# Nanobody mutants against the toxin RelE

The target was the bacterial addiction module toxin RelE.

Target sequence: MRFEFKPSFDRSVKALHGEEKEEIKKIAIQAIDILSQDRLMHKGIGLKRLKGSFWEIRKGLKARVLFKWEGDLVEFILAGDHNDVKRYIKAI

Starting nanobody, numbered sequentially along the chain: QLQLVESGGGLVQAGGSLRLSCTASGSTSDMGWFRQGPGKEREFVAYIFWDDGSKYYADSVKGRFTISRDNAKNTLYLQMNSLKSEDTAVYYCAALDPLNGRRLVWGKGTRVTVSS

Predicted starting complex, target first:
């Protein structure tokens, strides 16, 4: 399993503050461990397919990470809340 | 291509200490440590984020392990104190390569064995 962190992801994380930023960082670390091993349902992290190869990971009420998953490559695209992810998906 | 070389692993008695090093061949952004114990899957240990230098630890190592980096030497460290048999694993260095698609790159690992 290969992981890439797109510049858009870094920009979205940099724009976050406080507990939201901390939660997003934890999700990104946990994703490295569990995406390749199909353990998300057992760790309190929700995985949802959005459109085509685009997925979201969610933890709690607000934290969302959008990624693209094709074959063995996972590309982290952005972090934010439900509306940030929804806006991105509508634009593509 | 970014390369990572871990060192400092070995055999240590429970309650002892070890210091792991990971030297990078070039520029990195985020860096961290992961480990894989016997018959277990790879798991997170500690991580440093590039944006503000914030440090994160797995609950199992918090208070015992300290992650640090020396940017002048392109080297990441893991100070491991109060070692337990559960810390026995191959420890892997990981880093984001800012110059090659921002891909997460892994070292080959260094073995740590904690005897009781």
């Amino acid at each position: 399993m290969r992981f890439e962190f797109k510049p858009s992801f870094d920009r979205s994380v940099k724009a976050l503050h406080g507990e939201e930023k901390e939660e997003i960082k934890k999700i990104a670390i946990q994703a490295i461990d569990i995406l390749s091993q199909d353990r998300l349902m057992h760790k309190g992290i929700g995985l949802k397919r959005l459109k085509g190869s685009f997925w979201e990971i969610r933890k709690g009420l607000k934290a969302r990470v959008l990624f693209k998953w094709e074959g063995d490559l996972v590309e982290f695209i952005l972090a934010g809340d439900h509306n940030d992810v929804k806006r991105y998906i509508k634009a593509i | 291509q970014l390369q990572l070389v871990e060192s400092g692993g070995g055999l240590v008695q429970a309650g002892g200490s070890l210091r792991l090093s990971c030297t990078a061949s070039g520029s990195t952004s985020d860096m961290g440590w992961f480990r894989q114990g016997p018959g277990k899957e790879r798991e997170f240990v500690a991580y440093i984020f590039w944006d503000d230098g914030s440090k994160y630890y797995a609950d199992s190592v918090k208070g015992r392990f300290t992650i640090s980096r020396d940017n002048a030497k392109n080297t990441l460290y893991l100070q491991m104190n109060s070692l337990k048999s559960e810390d026995t694993a191959v420890y892997y260095c990981a880093a984001l390569d800012p110059l090659n698609g921002r891909r997460l790159v892994w070292g080959k690992g260094t073995r740590v064995t904690v005897s009781s």

Every structure and effect reported here came from computational prediction rather than measurement.

## 1. Phe49→Asp

In the starting nanobody, which served as the first template, Phe49 rested against target Lys25 and Ile29. Aspartate here was predicted to be severely damaging. No reliable binding mode emerged, probably because a short, charged side chain could not cover this nonpolar stretch of helix.

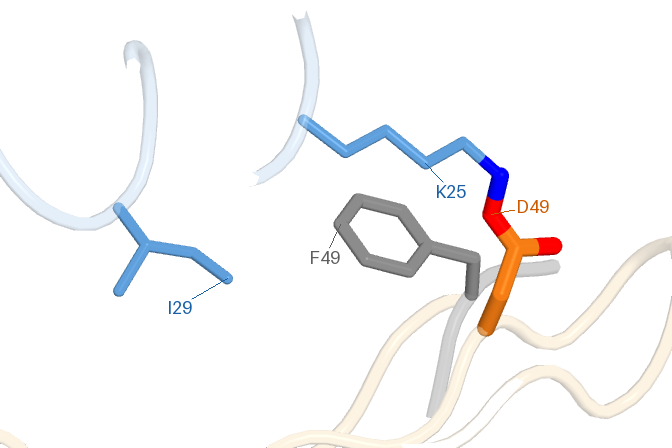
Phe49→Asp beside target Lys25 and Ile29, with the old side chain gray, the new one orange and target residues blue. These views use one predicted model apiece and draw its polar contacts as dashes; the text goes by what most predictions agree on, which may be fewer bonds.

## 2. Tyr56→Glu

Binder Tyr56 hydrogen-bonded to target Glu22 and lay across Lys25, Lys26 and Ile29. The glutamate mutation came out as highly damaging, and the complex could not be modelled with confidence. Losing the ring and placing an acid near Glu22 may both have contributed.

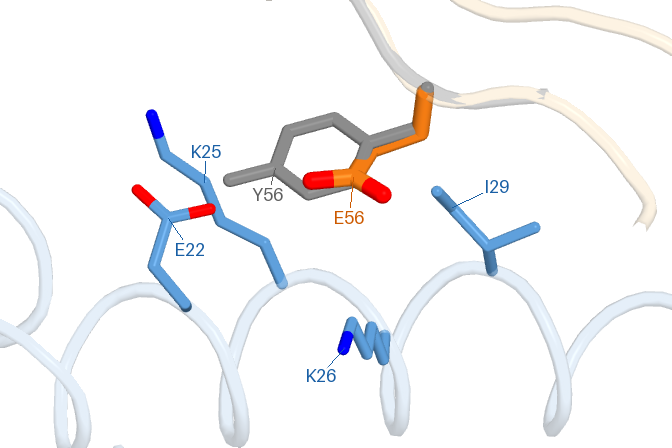
Tyr56→Glu, laid onto the template's pose, with target Glu22, Lys25, Lys26 and Ile29.

## 3. Phe49→Leu

Leucine replaced the binder ring that touched target Lys25 and Ile29. The predicted effect was severely damaging, leaving the nanobody's placement uncertain. Hydrophobicity alone was apparently no substitute for a broad, flat ring.

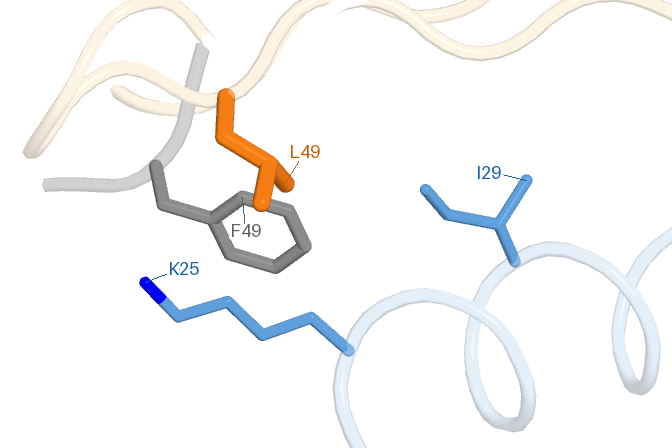
Phe49→Leu with target Lys25 and Ile29.

## 4. Phe49→Arg

This mutant put a long, positively charged side chain where binder Phe49 met target Lys25 and Ile29. It was predicted to be very damaging and gave no dependable structure. Arginine probably matched the nonpolar surface poorly, and the nearby target lysines may have repelled it.

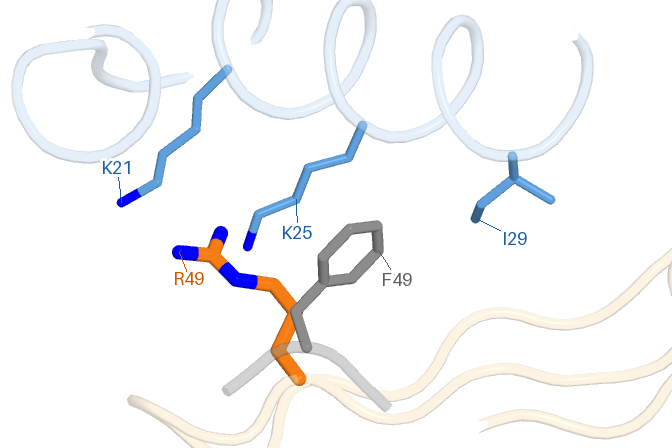
Phe49→Arg, laid onto the template's pose, with target Lys21, Lys25 and Ile29.

## 5. Arg102→Ala

Binder Arg102, here shortened to alanine, hydrogen-bonded to the backbone of target Phe5, touched Phe5, Pro7 and Asp10, and formed a salt bridge with Asp10. The mutation was predicted to be tolerated, with no real change, so the template kept arginine. Alanine retained the backbone-to-backbone bond and the packing with Phe5, suggesting that the salt bridge was dispensable.

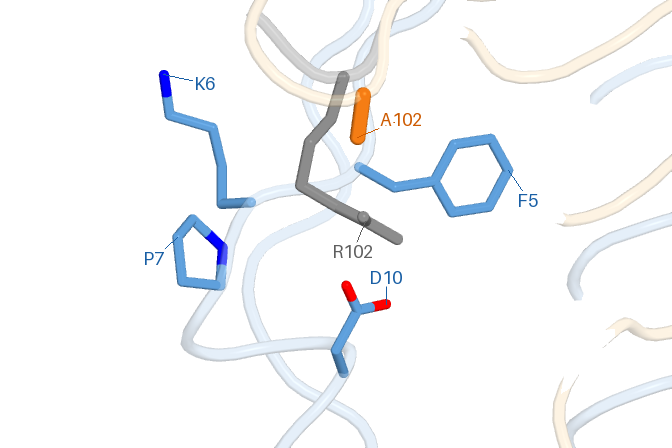
Arg102→Ala with target Phe5, Lys6, Pro7 and Asp10.

## 6. Phe49→Gln

Neutral, polar glutamine took the place of binder Phe49 against target Lys25 and Ile29. The prediction marked this as severely damaging, with no trustworthy bound arrangement. Since no charge was added, loss of the ring seemed the likeliest cause.

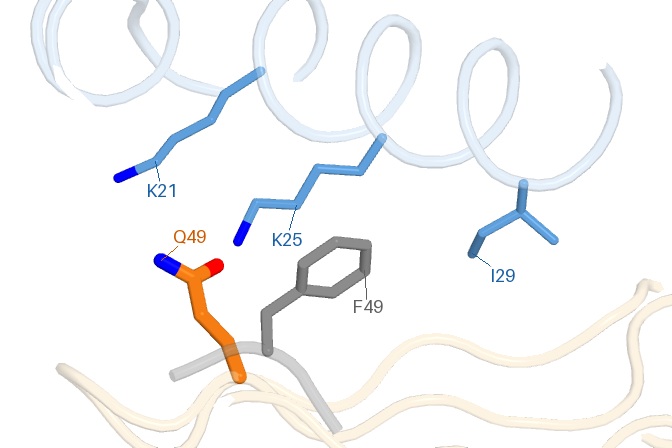
Phe49→Gln with target Lys21, Lys25 and Ile29.

## 7. Tyr47→Ile

Binder Tyr47, which leaned on target Ile29, became isoleucine. This was predicted to be damaging. The mutant's contacts could not be assigned reliably, but a shorter, branched side chain may have filled the ring's space poorly.

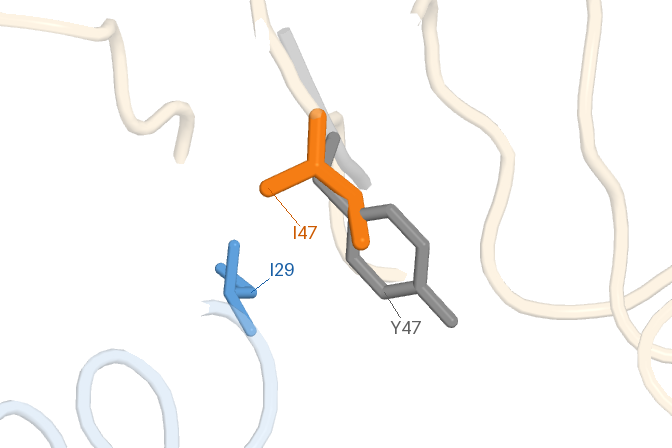
Tyr47→Ile with target Ile29.

## 8. Gly101→Asn

Gly101, in the binder's CDR3 loop, only grazed target Glu4. Asparagine was predicted to be advantageous and joined the template. It merely brushed target Glu4 and Phe5, so contacts did not explain the gain, though replacing glycine may have steadied the loop.

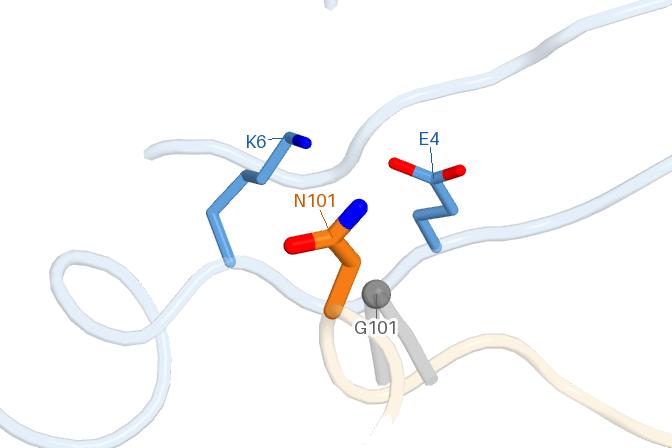
Gly101→Asn with target Glu4 and Lys6.

## 9. Arg103→Lys

Binder Arg103 lay against target Glu4 in a salt bridge, close to the like charge of target Arg2. Lysine was tolerated in the prediction, without benefit, and was not kept. It touched target Phe3 and Glu4 only lightly, so lost attraction and relieved repulsion may have cancelled out.

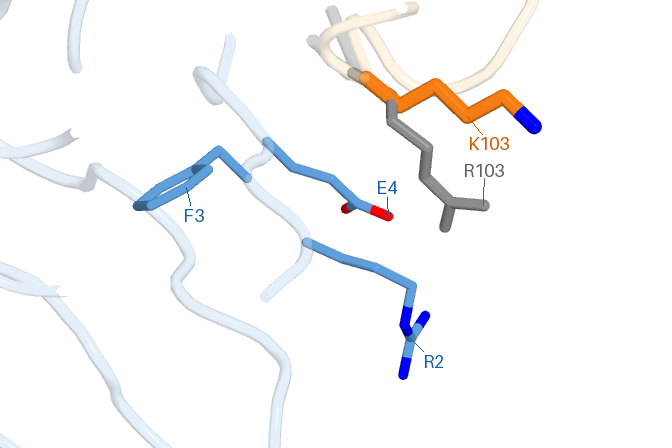
Arg103→Lys with target Arg2, Phe3 and Glu4.

## 10. Leu104→Ala

Binder Leu104 shared a backbone hydrogen bond with target Phe3 and nestled against Phe3 and Ile32. Trimming it to alanine had a damaging predicted effect. The Phe3 contacts survived, but both this position and binder Phe34 lost Ile32, and binder Phe44 lost its bond to target Asp33. Binder Asn101 bonded to target Glu4 and took over Arg102's backbone pairing with Phe5, suggesting that the loop shifted around the vacated space.

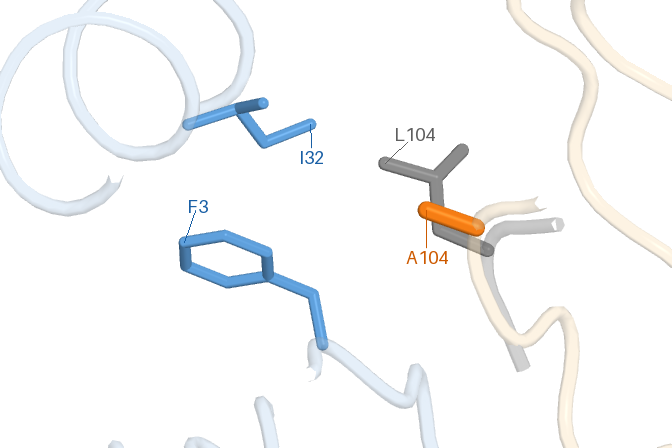
Leu104→Ala with target Phe3 and Ile32.

## 11. Asp52→Trp

Tryptophan replaced binder Asp52, a salt-bridge partner of target Lys25. The exchange was predicted to be damaging. Tryptophan found no consistent partner, and a new hydrogen bond from binder Ser54 to target Glu22 apparently did not make up for the missing charge pair. Binder Trp106 also lost contact with target Ile32.

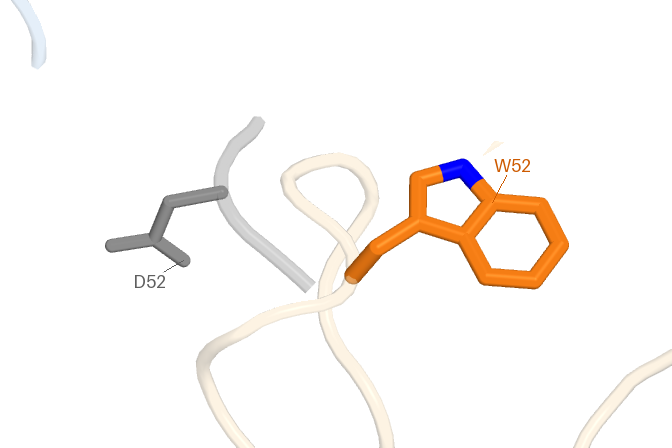
Asp52→Trp, with the template laid onto the mutant's pose and no target residue near enough to draw.

## 12. Arg103→Glu

This mutation reversed the charge of binder Arg103, which paired with target Glu4 and sat near target Arg2. The reversal was predicted to be advantageous and was carried forward with Asn101. Glu103 touched both residues and formed a salt bridge with Arg2. That pairing seemingly outweighed the new like-charge approach to Glu4.

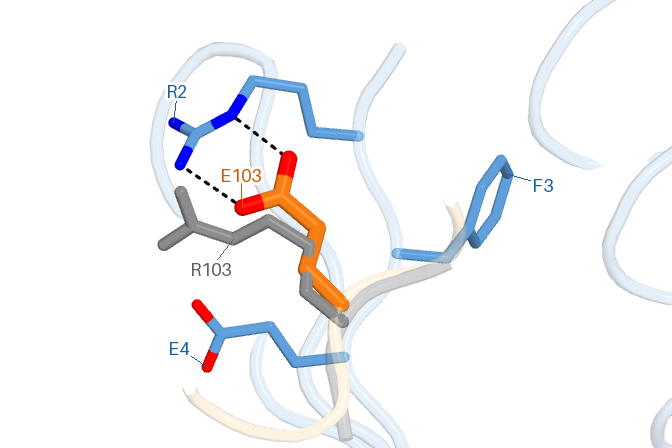
Arg103→Glu with target Arg2, Phe3 and Glu4.

## 13. Tyr47→Leu

Leucine was substituted for binder Tyr47 at its contact with target Ile29. The computed effect was damaging. Leucine still reached Ile29, but binder Phe49 no longer did, and binder Asp51 and Asp52 lost their salt bridges to target Lys25. Tyrosine may therefore have helped hold these neighbours against the helix.

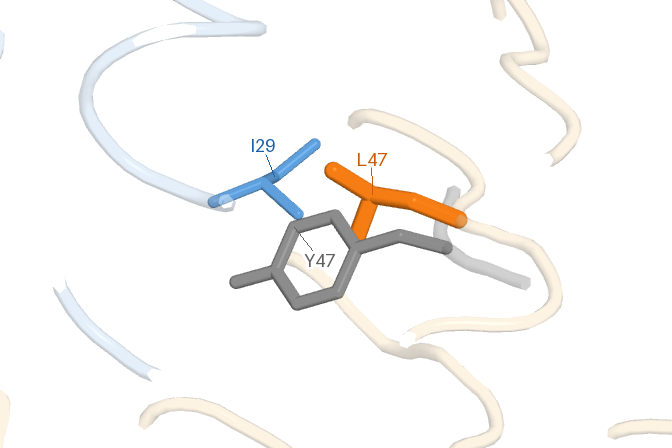
Tyr47→Leu with target Ile29.

## 14. Leu96→Val

Binder Leu96, at the base of CDR3, contacted target Phe5. The smaller valine was predicted to be advantageous and entered the template. It kept the same partner, so the contacts offered no clear explanation, although a compact, β-branched residue may have fitted more easily.

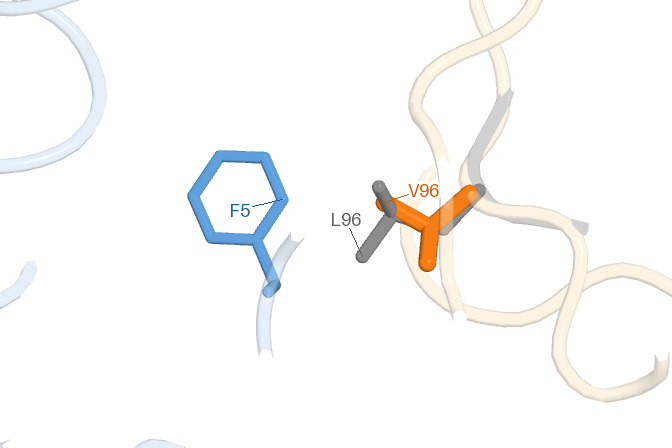
Leu96→Val with target Phe5.

## 15. Tyr56→Glu

On the updated template, glutamate again replaced binder Tyr56, which still bonded to target Glu22 and covered Lys25, Lys26 and Ile29. It was predicted to be severely damaging. Glu56 reached Lys26 and Ile29 but lost Glu22 and Lys25, while binder Arg42 lost a backbone hydrogen bond to target Gln37. The site appeared to favor tyrosine's combination of a broad ring and a hydrogen-bond donor.

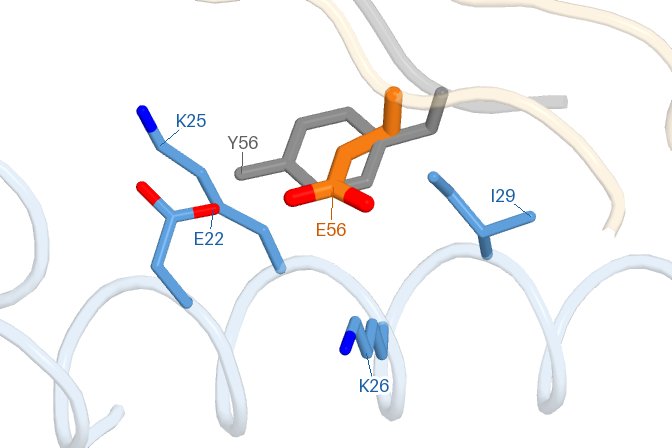
Tyr56→Glu with target Glu22, Lys25, Lys26 and Ile29.

## 16. Phe49→Tyr

This mutation added a hydroxyl to the binder ring lying on target Lys25 and Ile29. It was predicted to be tolerated, with essentially no change, and the template kept phenylalanine. Tyrosine preserved both contacts and hydrogen-bonded to the Lys25 backbone, while binder Asp51 lost its salt bridge to target Lys21. The ring was probably what mattered, with the polar changes roughly balancing.

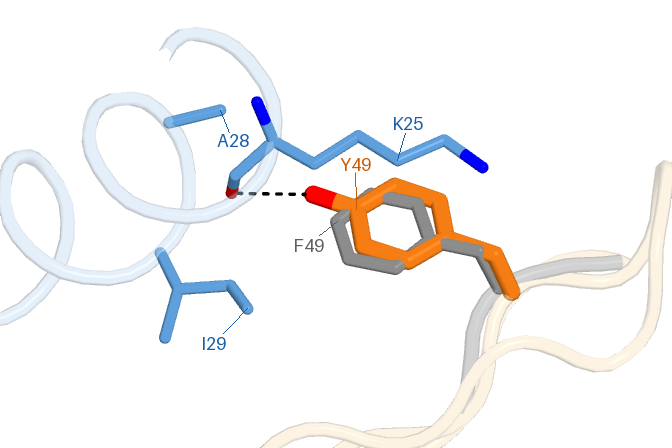
Phe49→Tyr with target Lys25, Ala28 and Ile29.

## 17. Leu104→Val

Valine shortened binder Leu104, which spanned target Phe3 and Ile32. The result was a severely damaging prediction. Valine kept the Phe3 contacts and touched target Phe5 but lost Ile32, and binder Arg42 lost its bond to target Gln37. Reaching Ile32 seemed important, as with alanine, and branching near the backbone may have added strain.

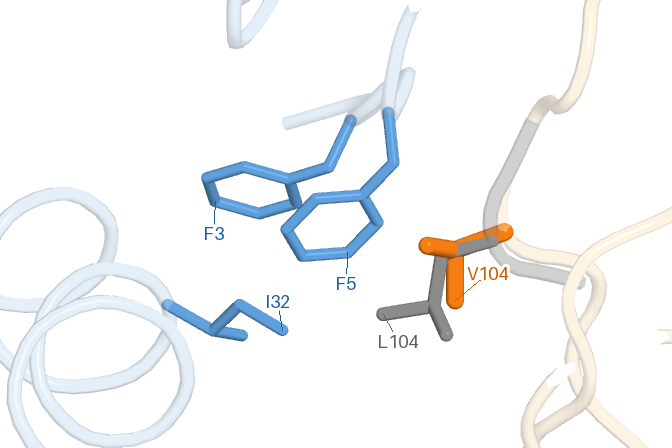
Leu104→Val with target Phe3, Phe5 and Ile32.

## 18. Arg102→Met

In this template, binder Arg102 bonded to the target Phe5 backbone, touched Phe5, Lys6 and Pro7, and paired with Asp10. Methionine was predicted to be damaging. It kept only the backbone pairing and packing with Phe5, while binder Arg42 gained a hydrogen bond to target Ser36. Alanine had been tolerated with the same Phe5 contacts, so lost contacts alone did not explain the result. The changed template or methionine's bulk may have mattered.

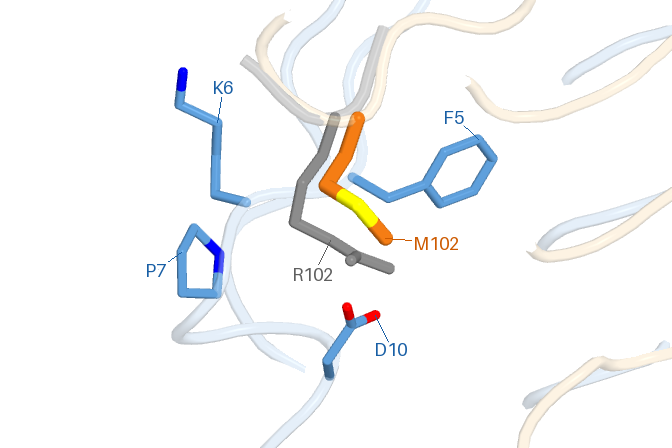
Arg102→Met with target Phe5, Lys6, Pro7 and Asp10.

## Final design and what RelE favored

The best design was Leu96→Val/Gly101→Asn/Arg103→Glu, a combination predicted to be strongly advantageous over the start, with a confidently modelled interface.

Final sequence: QLQLVESGGGLVQAGGSLRLSCTASGSTSDMGWFRQGPGKEREFVAYIFWDDGSKYYADSVKGRFTISRDNAKNTLYLQMNSLKSEDTAVYYCAAVDPLNNRELVWGKGTRVTVSS

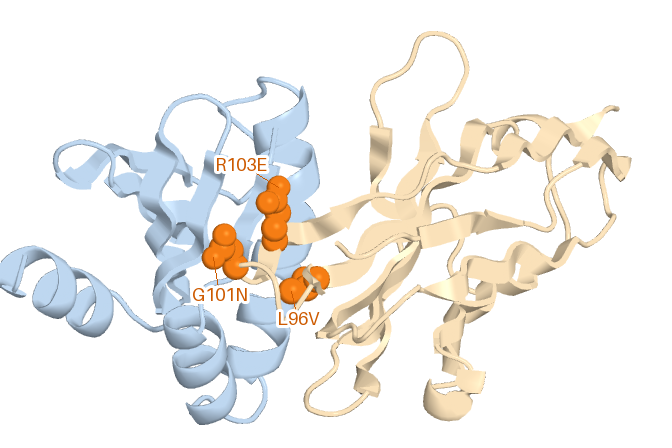
The whole final complex, with the target pale blue, the binder pale orange and the side chains of Leu96→Val/Gly101→Asn/Arg103→Glu as orange spheres.

Along the target helix, the predictions favored aromatic binder residues around Ile29: Tyr47, Tyr56, and phenylalanine or tyrosine at 49. Beside them, acidic Asp51 and Asp52 paired with target Lys25, and Asp51 also with Lys21.

Along the target's N-terminal strand, they favored backbone pairing through binder positions 102 and 104, with leucine at 104 bridging target Phe3 and Ile32. Compact valine suited position 96, asparagine suited 101, and glutamate at 103 complemented target Arg2. Position 102 retained arginine, though alanine was tolerated on the starting template.

The changes to avoid, by these predictions, were removing the rings at binder positions 47, 49 or 56, shortening Leu104, exchanging Asp52 for tryptophan, and placing methionine at 102.